Researcher: The target is a Rieske domain-containing protein from Pseudomonas, with this sequence: MTFHAVASLDQLDEHRPLRVQAGTEDIVLVRQGERVRAYQANCPHEGAPLEQGAVCGGLLICPWHKAAFAVDEGAVCEPPALAGLRRHAVQVRDGQVWGDEQALPEAKDHSLTVDAHL

The starting minibinder is: GKSLADRLFDEFFEAAEKGDYKEQIKIVKKLIKHSKKIKDKDKKNHANAIIMAQIYHLVKSGYKFSEEERKILDEFAKENPNWKSFIDYLMALQ

The two are predicted to dock like this:
Amino acid sequence: MTFHAVASLDQLDEHRPLRVQAGTEDIVLVRQGERVRAYQANCPHEGAPLEQGAVCGGLLICPWHKAAFAVDEGAVCEPPALAGLRRHAVQVRDGQVWGDEQALPEAKDHSLTVDAHL
Amino acid sequence: GKSLADRLFDEFFEAAEKGDYKEQIKIVKKLIKHSKKIKDKDKKNHANAIIMAQIYHLVKSGYKFSEEERKILDEFAKENPNWKSFIDYLMALQ
């Protein structure tokens, strides 16, 4: 287990990704209601810093271009994203957000635009 | 401390909760104008992402852009060609 305390829940605005450090890994936190999700901090296309993006309507919008990513299952922005975001496990305990330094196994389930065949 | 872009994002959602499309559009126009003046590339990219999130929200809420508003979006896409495909996507949702 490599969970780190990375933020308080009160730091999370529902429309702004928050870049934090879990051990040696930078991740972004996205709050949607009571859920907090964590992703790789840099866009897989051109390395855009995702904390400079925005969140609206279940989409994480890359600040540079070409990519919007579903924050949860079911939303697809077609095209042009080629790969989805690596996810990290998150726990919320007494208003504290804990993020796992290790990414979850690479899975197509969180990549909606590149994996349209799935 | 919040930036003007971040404050305008907050104000946008306050207007959205009231169903005030006129105020939402006013805010989008103001942020587009502000973004043109931003010299710092990272701050400009952040402001533009907020603009796109606002446009996305308007489309998903059922708002239909007027001819004048579409002209503004077309000019934004011309000045920021990296966003043209996303704007086309959003317009296809209408």

Modeller: All structures and shifts in binding here are predictions, not measurements.

Researcher: Binder Ala53, in helix 3, just grazes target Ala54, Cys56 and Ile61. If the binder carried Ala53→Gly, would binding get stronger?

Modeller: No, it is predicted to weaken instead, with no reliable bound arrangement. Glycine probably sacrifices a little packing and makes the helix less stable.

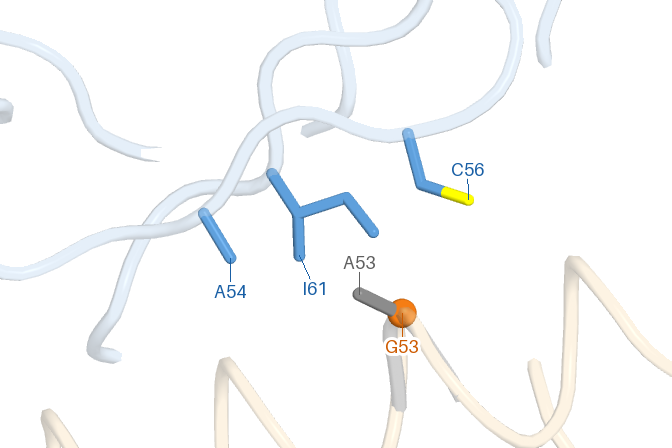
Ala53→Gly is overlaid on the baseline pose, with the old side chain gray, the new residue orange, and target Ala54, Cys56 and Ile61 blue. These views use one predicted model apiece and draw its polar contacts as dashes; only those that persist from model to model count as bonds in the text.

Researcher: Binder Asp42 rests against target Gln52. I'm worried Asp42→Gln together with Ala53→Trp might wreck binding. Should I be?

Modeller: Yes, binding is predicted to worsen, and the binder's placement becomes uncertain. Tryptophan may be too bulky here, but neither change can be blamed alone.

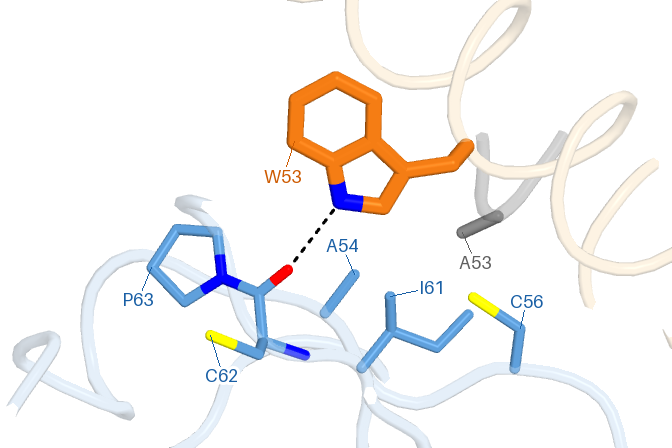
Ala53→Trp is shown with target Ala54, Cys56 and Ile61 through Pro63.

Researcher: Binder His57, in helix 3, lies against target Cys56. Would you expect His57→Glu to loosen the hold?

Modeller: No, the predicted hold is about the same. Glutamate still meets target Cys56, suggesting this contact needs no ring, and binder Tyr89 picks up target Pro79. The baseline keeps histidine.

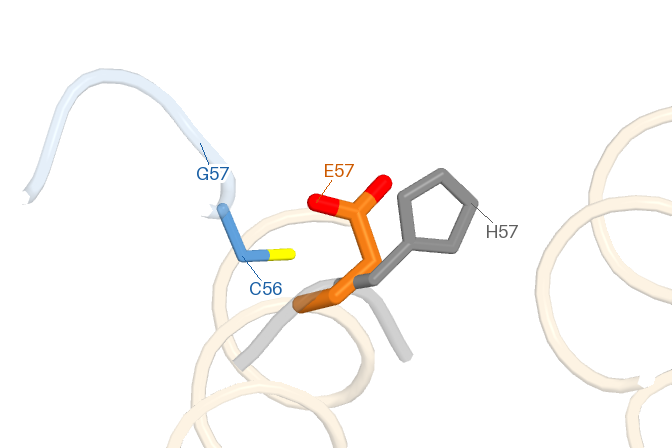
His57→Glu appears beside target Cys56 and Gly57.

Researcher: Binder Trp83, in helix 5, contacts target Ile61 and His65. Does Trp83→Gln hurt binding?

Modeller: Yes, it hurts predicted binding and leaves no dependable pose. A smaller, polar glutamine probably cannot cover the target's nonpolar Ile61 as the broad indole ring does.

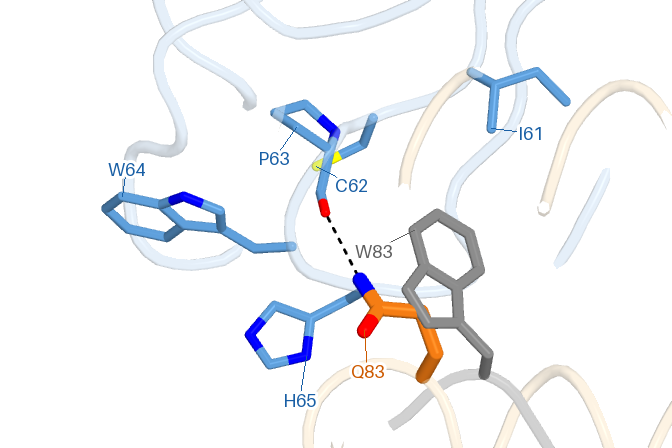
Trp83→Gln is shown with target Ile61 through His65.

Researcher: Binder Ala49, in helix 3, sits against target Gly53. Would the Ala49→Val variant be preferred over the baseline?

Modeller: No, neither is predicted to bind better, so alanine stays. Valine also reaches target Ala54, Ile61 and Pro63, and binder Tyr89 meets target Leu118. However, binder Asp42 and Asn45 lose target Gln52 and Pro63, respectively, so gains and losses may cancel.

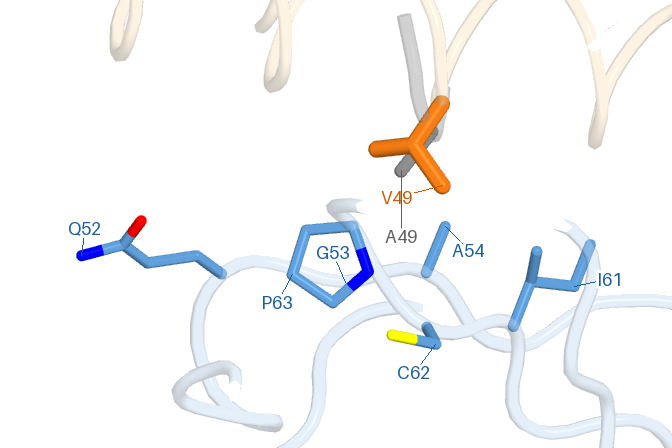
Ala49→Val appears among target Gly53, Ala54, Ile61 and Pro63.

Researcher: Binder Phe13, in helix 1, leans on target His15 and Cys56. Would you expect Phe13→Gln to help engagement?

Modeller: No, it is expected to hinder engagement, and no clear binding mode emerges. That patch probably needs a broad, largely nonpolar face.

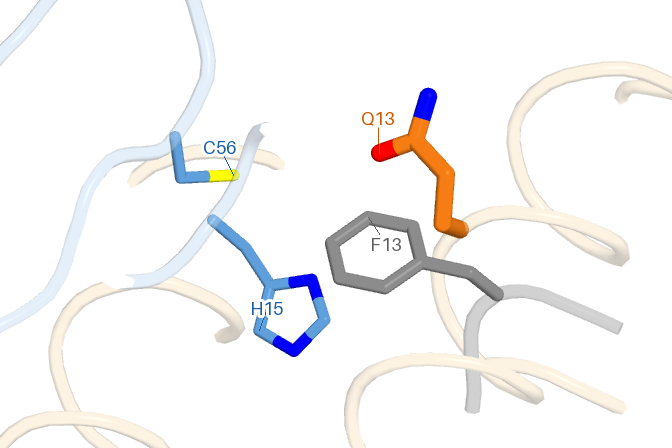
Phe13→Gln is shown with target His15 and Cys56.

Researcher: If the binder carried Phe13→Trp at that same patch, would binding get stronger?

Modeller: Yes, it is predicted to get stronger, and this variant becomes the baseline. Tryptophan keeps the same partners, perhaps covering them more fully. Meanwhile, packing against target Arg16 passes from binder Asp6 to Phe9, and binder Asp42 leaves target Gln52.

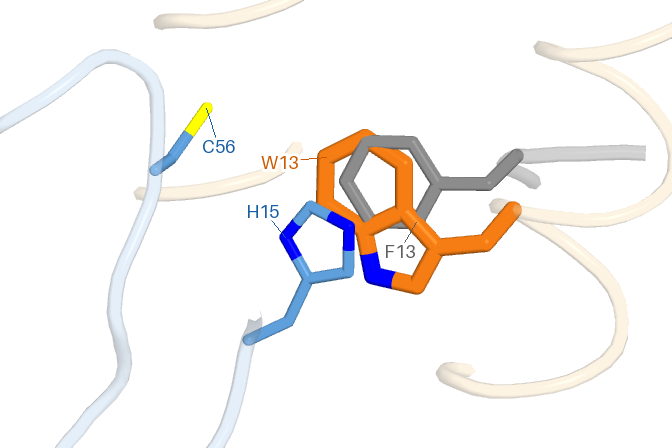
Phe13→Trp is shown with target His15 and Cys56.

Researcher: Binder Ala49 now touches target Gly53 and Pro63. Should I worry that Ala49→Asp might wreck binding?

Modeller: Yes, binding is predicted to worsen sharply, with no trustworthy pose. Since similarly sized valine is tolerated, the likely problem is burying a charge, which strips away its water without supplying a partner.

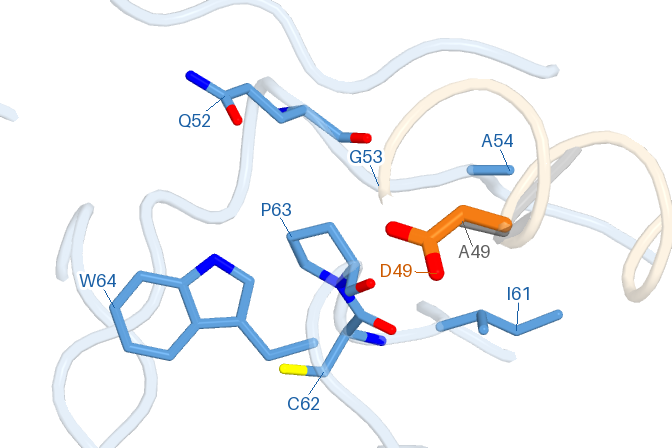
Ala49→Asp is overlaid on the baseline pose near target Gly53, Ala54, Ile61 and Pro63.

Researcher: Binder Lys60, in helix 3, has no consistent contact with the target. Would you expect Lys60→Asp to loosen the hold?

Modeller: Yes, the modelled hold loosens. Aspartate finds no lasting partner either, so the contacts don't explain this. Reversing the charge might matter at longer range.

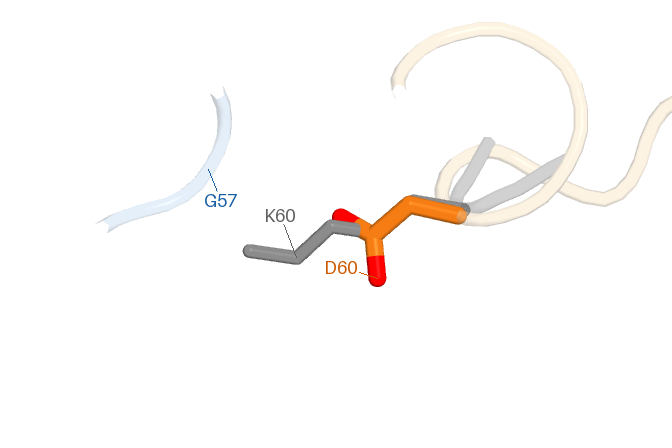
Lys60→Asp appears with target Gly57.

Researcher: Binder Phe9, in helix 1, nestles against target His15, Arg16 and Ala54. Does Phe9→Thr hurt binding?

Modeller: Yes, predicted binding suffers greatly. Threonine only brushes target Arg16, and is probably too short to replace the ring. Binder Lys2 no longer sits near that like-charged arginine, but any relief seems insufficient.

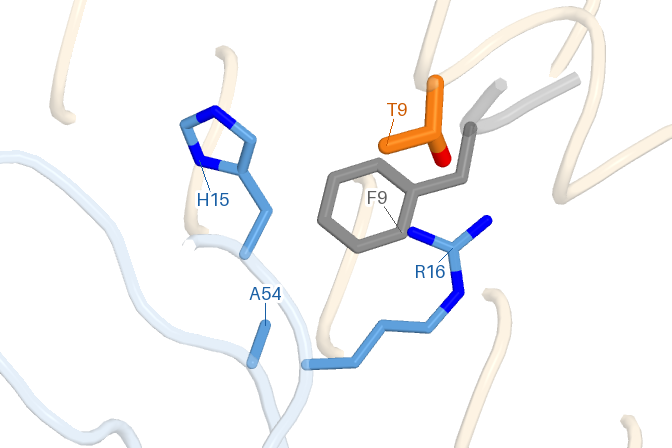
Phe9→Thr is shown with target His15, Arg16 and Ala54.

Researcher: Binder His46, in helix 3, presses against target Gln52 and hydrogen-bonds to its backbone. Would the His46→Ala variant be preferred over the baseline?

Modeller: No, the baseline is predicted to bind far better, and the variant cannot be placed reliably. Alanine's methyl group cannot make that bond or fill that space, so an anchor is probably lost.

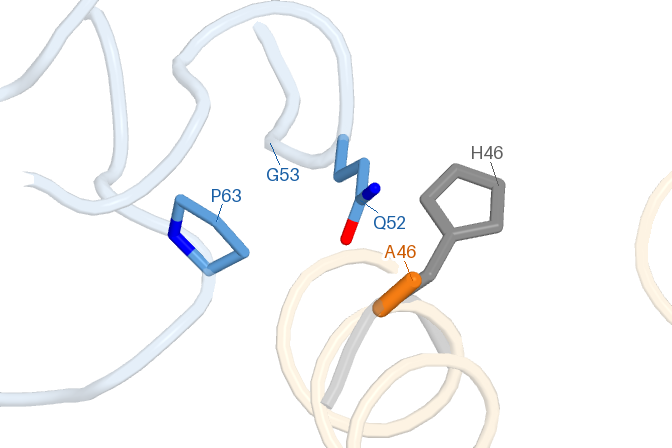
His46→Ala is overlaid on the baseline pose beside target Gln52, Gly53 and Pro63.

Researcher: Binder Ala53 still skims target Ala54, Cys56 and Ile61, while binder Phe86, in helix 5, contacts target Glu78. Would you expect Ala53→Arg with Phe86→Tyr to help engagement?

Modeller: No, the pair is expected to hinder it severely, leaving no convincing complex. Arginine may force bulk and charge into a tight, nonpolar spot, though its effect cannot be separated from tyrosine's.

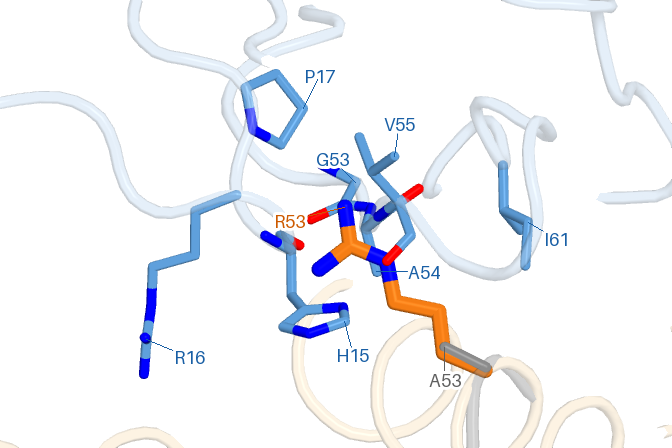
Ala53→Arg is overlaid on the baseline pose near target His15, Arg16, Ala54 and Ile61.

Researcher: If the binder carried only Phe86→Leu, replacing that ring beside target Glu78, would binding get stronger?

Modeller: No, it is predicted to weaken instead. Leucine meets target Lys66 and Leu118 rather than Glu78, and those contacts may not make up for the ring's wider surface.

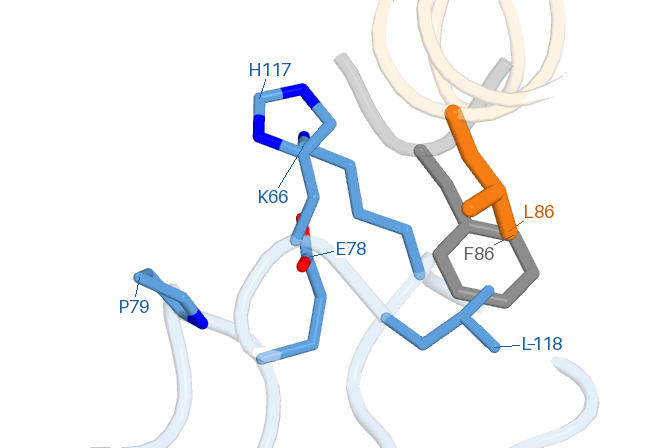
Phe86→Leu appears with target Lys66, Glu78 and Leu118.

Researcher: Binder Phe9 still lies against target His15, Arg16 and Ala54. I'm worried Phe9→Tyr might wreck binding. Should I be?

Modeller: No, it is predicted to enhance binding, and it joins the baseline. Tyrosine loses the contact with target Ala54 but keeps His15 and Arg16, and hydrogen-bonds to the target backbone at His15 and Val55. Its hydroxyl probably fastens a ring that already fits.

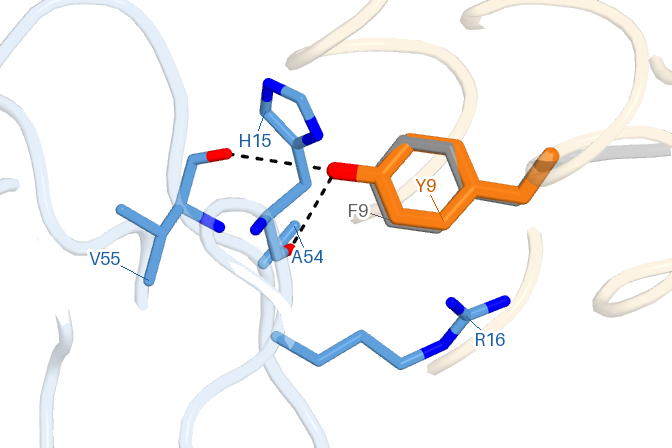
Phe9→Tyr is shown with target His15, Arg16, Ala54 and Val55.

Researcher: Binder Ile50, in helix 3, only grazes target Ala54, and binder Tyr89, in helix 5, has no regular target partner. Would you expect Ile50→Leu with Tyr89→Lys to loosen the hold?

Modeller: No, the computed hold tightens, and both enter the baseline. Leucine lightly brushes target Gly53 and Ala54, while lysine forms a salt bridge with target Glu78. That charge pairing is a plausible reason, but no variant isolates either change.

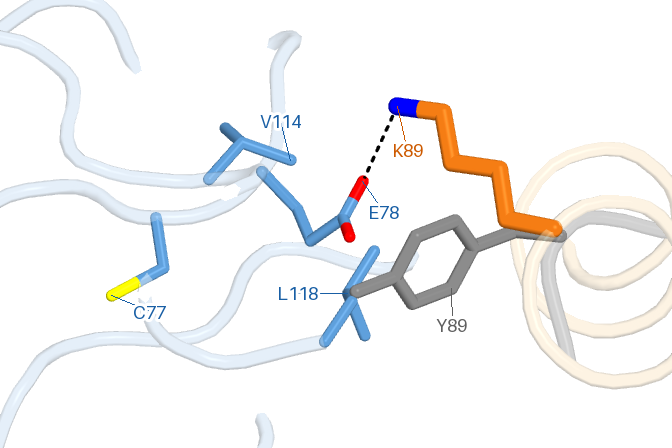
Tyr89→Lys appears with target Cys77, Glu78, Val114 and Leu118.

Researcher: Binder Leu93, in helix 5, rests on target Leu118. Does Leu93→Lys hurt binding?

Modeller: No, predicted binding is essentially unchanged. Lysine makes no persistent target contact, which suggests that leucine's contact contributes little. The baseline keeps leucine.

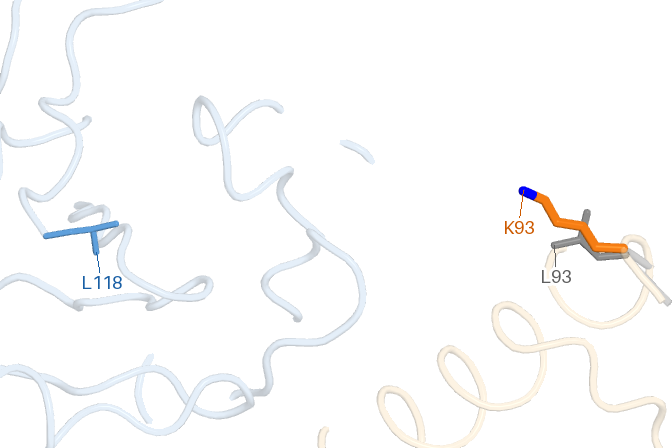
Leu93→Lys is shown with target Leu118.

Researcher: Which design is best overall?

Modeller: The one carrying Phe9→Tyr, Phe13→Trp, Ile50→Leu and Tyr89→Lys. It has a confidently modelled interface and is predicted to bind far better than the starting design. Its sequence is: GKSLADRLYDEFWEAAEKGDYKEQIKIVKKLIKHSKKIKDKDKKNHANALIMAQIYHLVKSGYKFSEEERKILDEFAKENPNWKSFIDKLMALQ

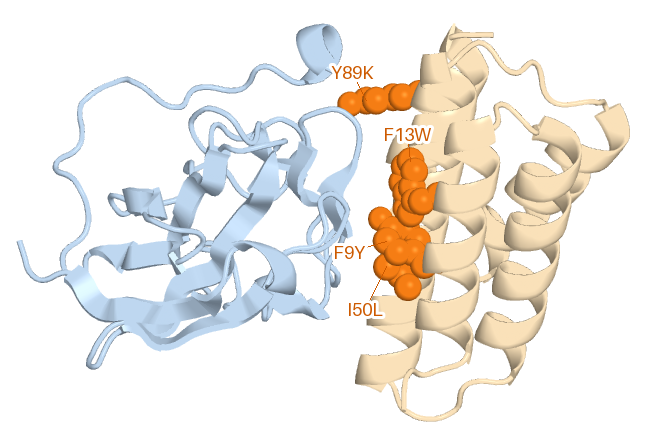
The whole final complex shows the target in pale blue and the binder in pale orange, with side chains that differ from the start as orange spheres.

Researcher: What does this target want from a binder?

Modeller: On binder helix 1, the predictions favor aromatic rings around target His15: Tyr9, whose hydroxyl reaches the target backbone, and Trp13, which also covers target Cys56. Binder Asp6 and Asp10 form salt bridges with target Arg16, though no variant tests them.

On helix 3, they favor binder His46 for its hydrogen bond to the backbone of target Gln52, and small nonpolar side chains further along: alanine or valine at 49, and alanine at 53. On helix 5, they favor binder Trp83 against target Ile61, and phenylalanine over leucine at 86. Binder Lys89, opposite target Glu78, is favored in combination with binder Leu50. Binder positions 57 and 93 appear more forgiving.

The predictions argue against trading the binder's rings at 9, 13 or 83 for smaller polar side chains, trimming His46 to alanine, or placing aspartate at 49 or 60. At 53, they disfavor glycine and possibly bulky residues, although the evidence on bulk comes only from paired changes.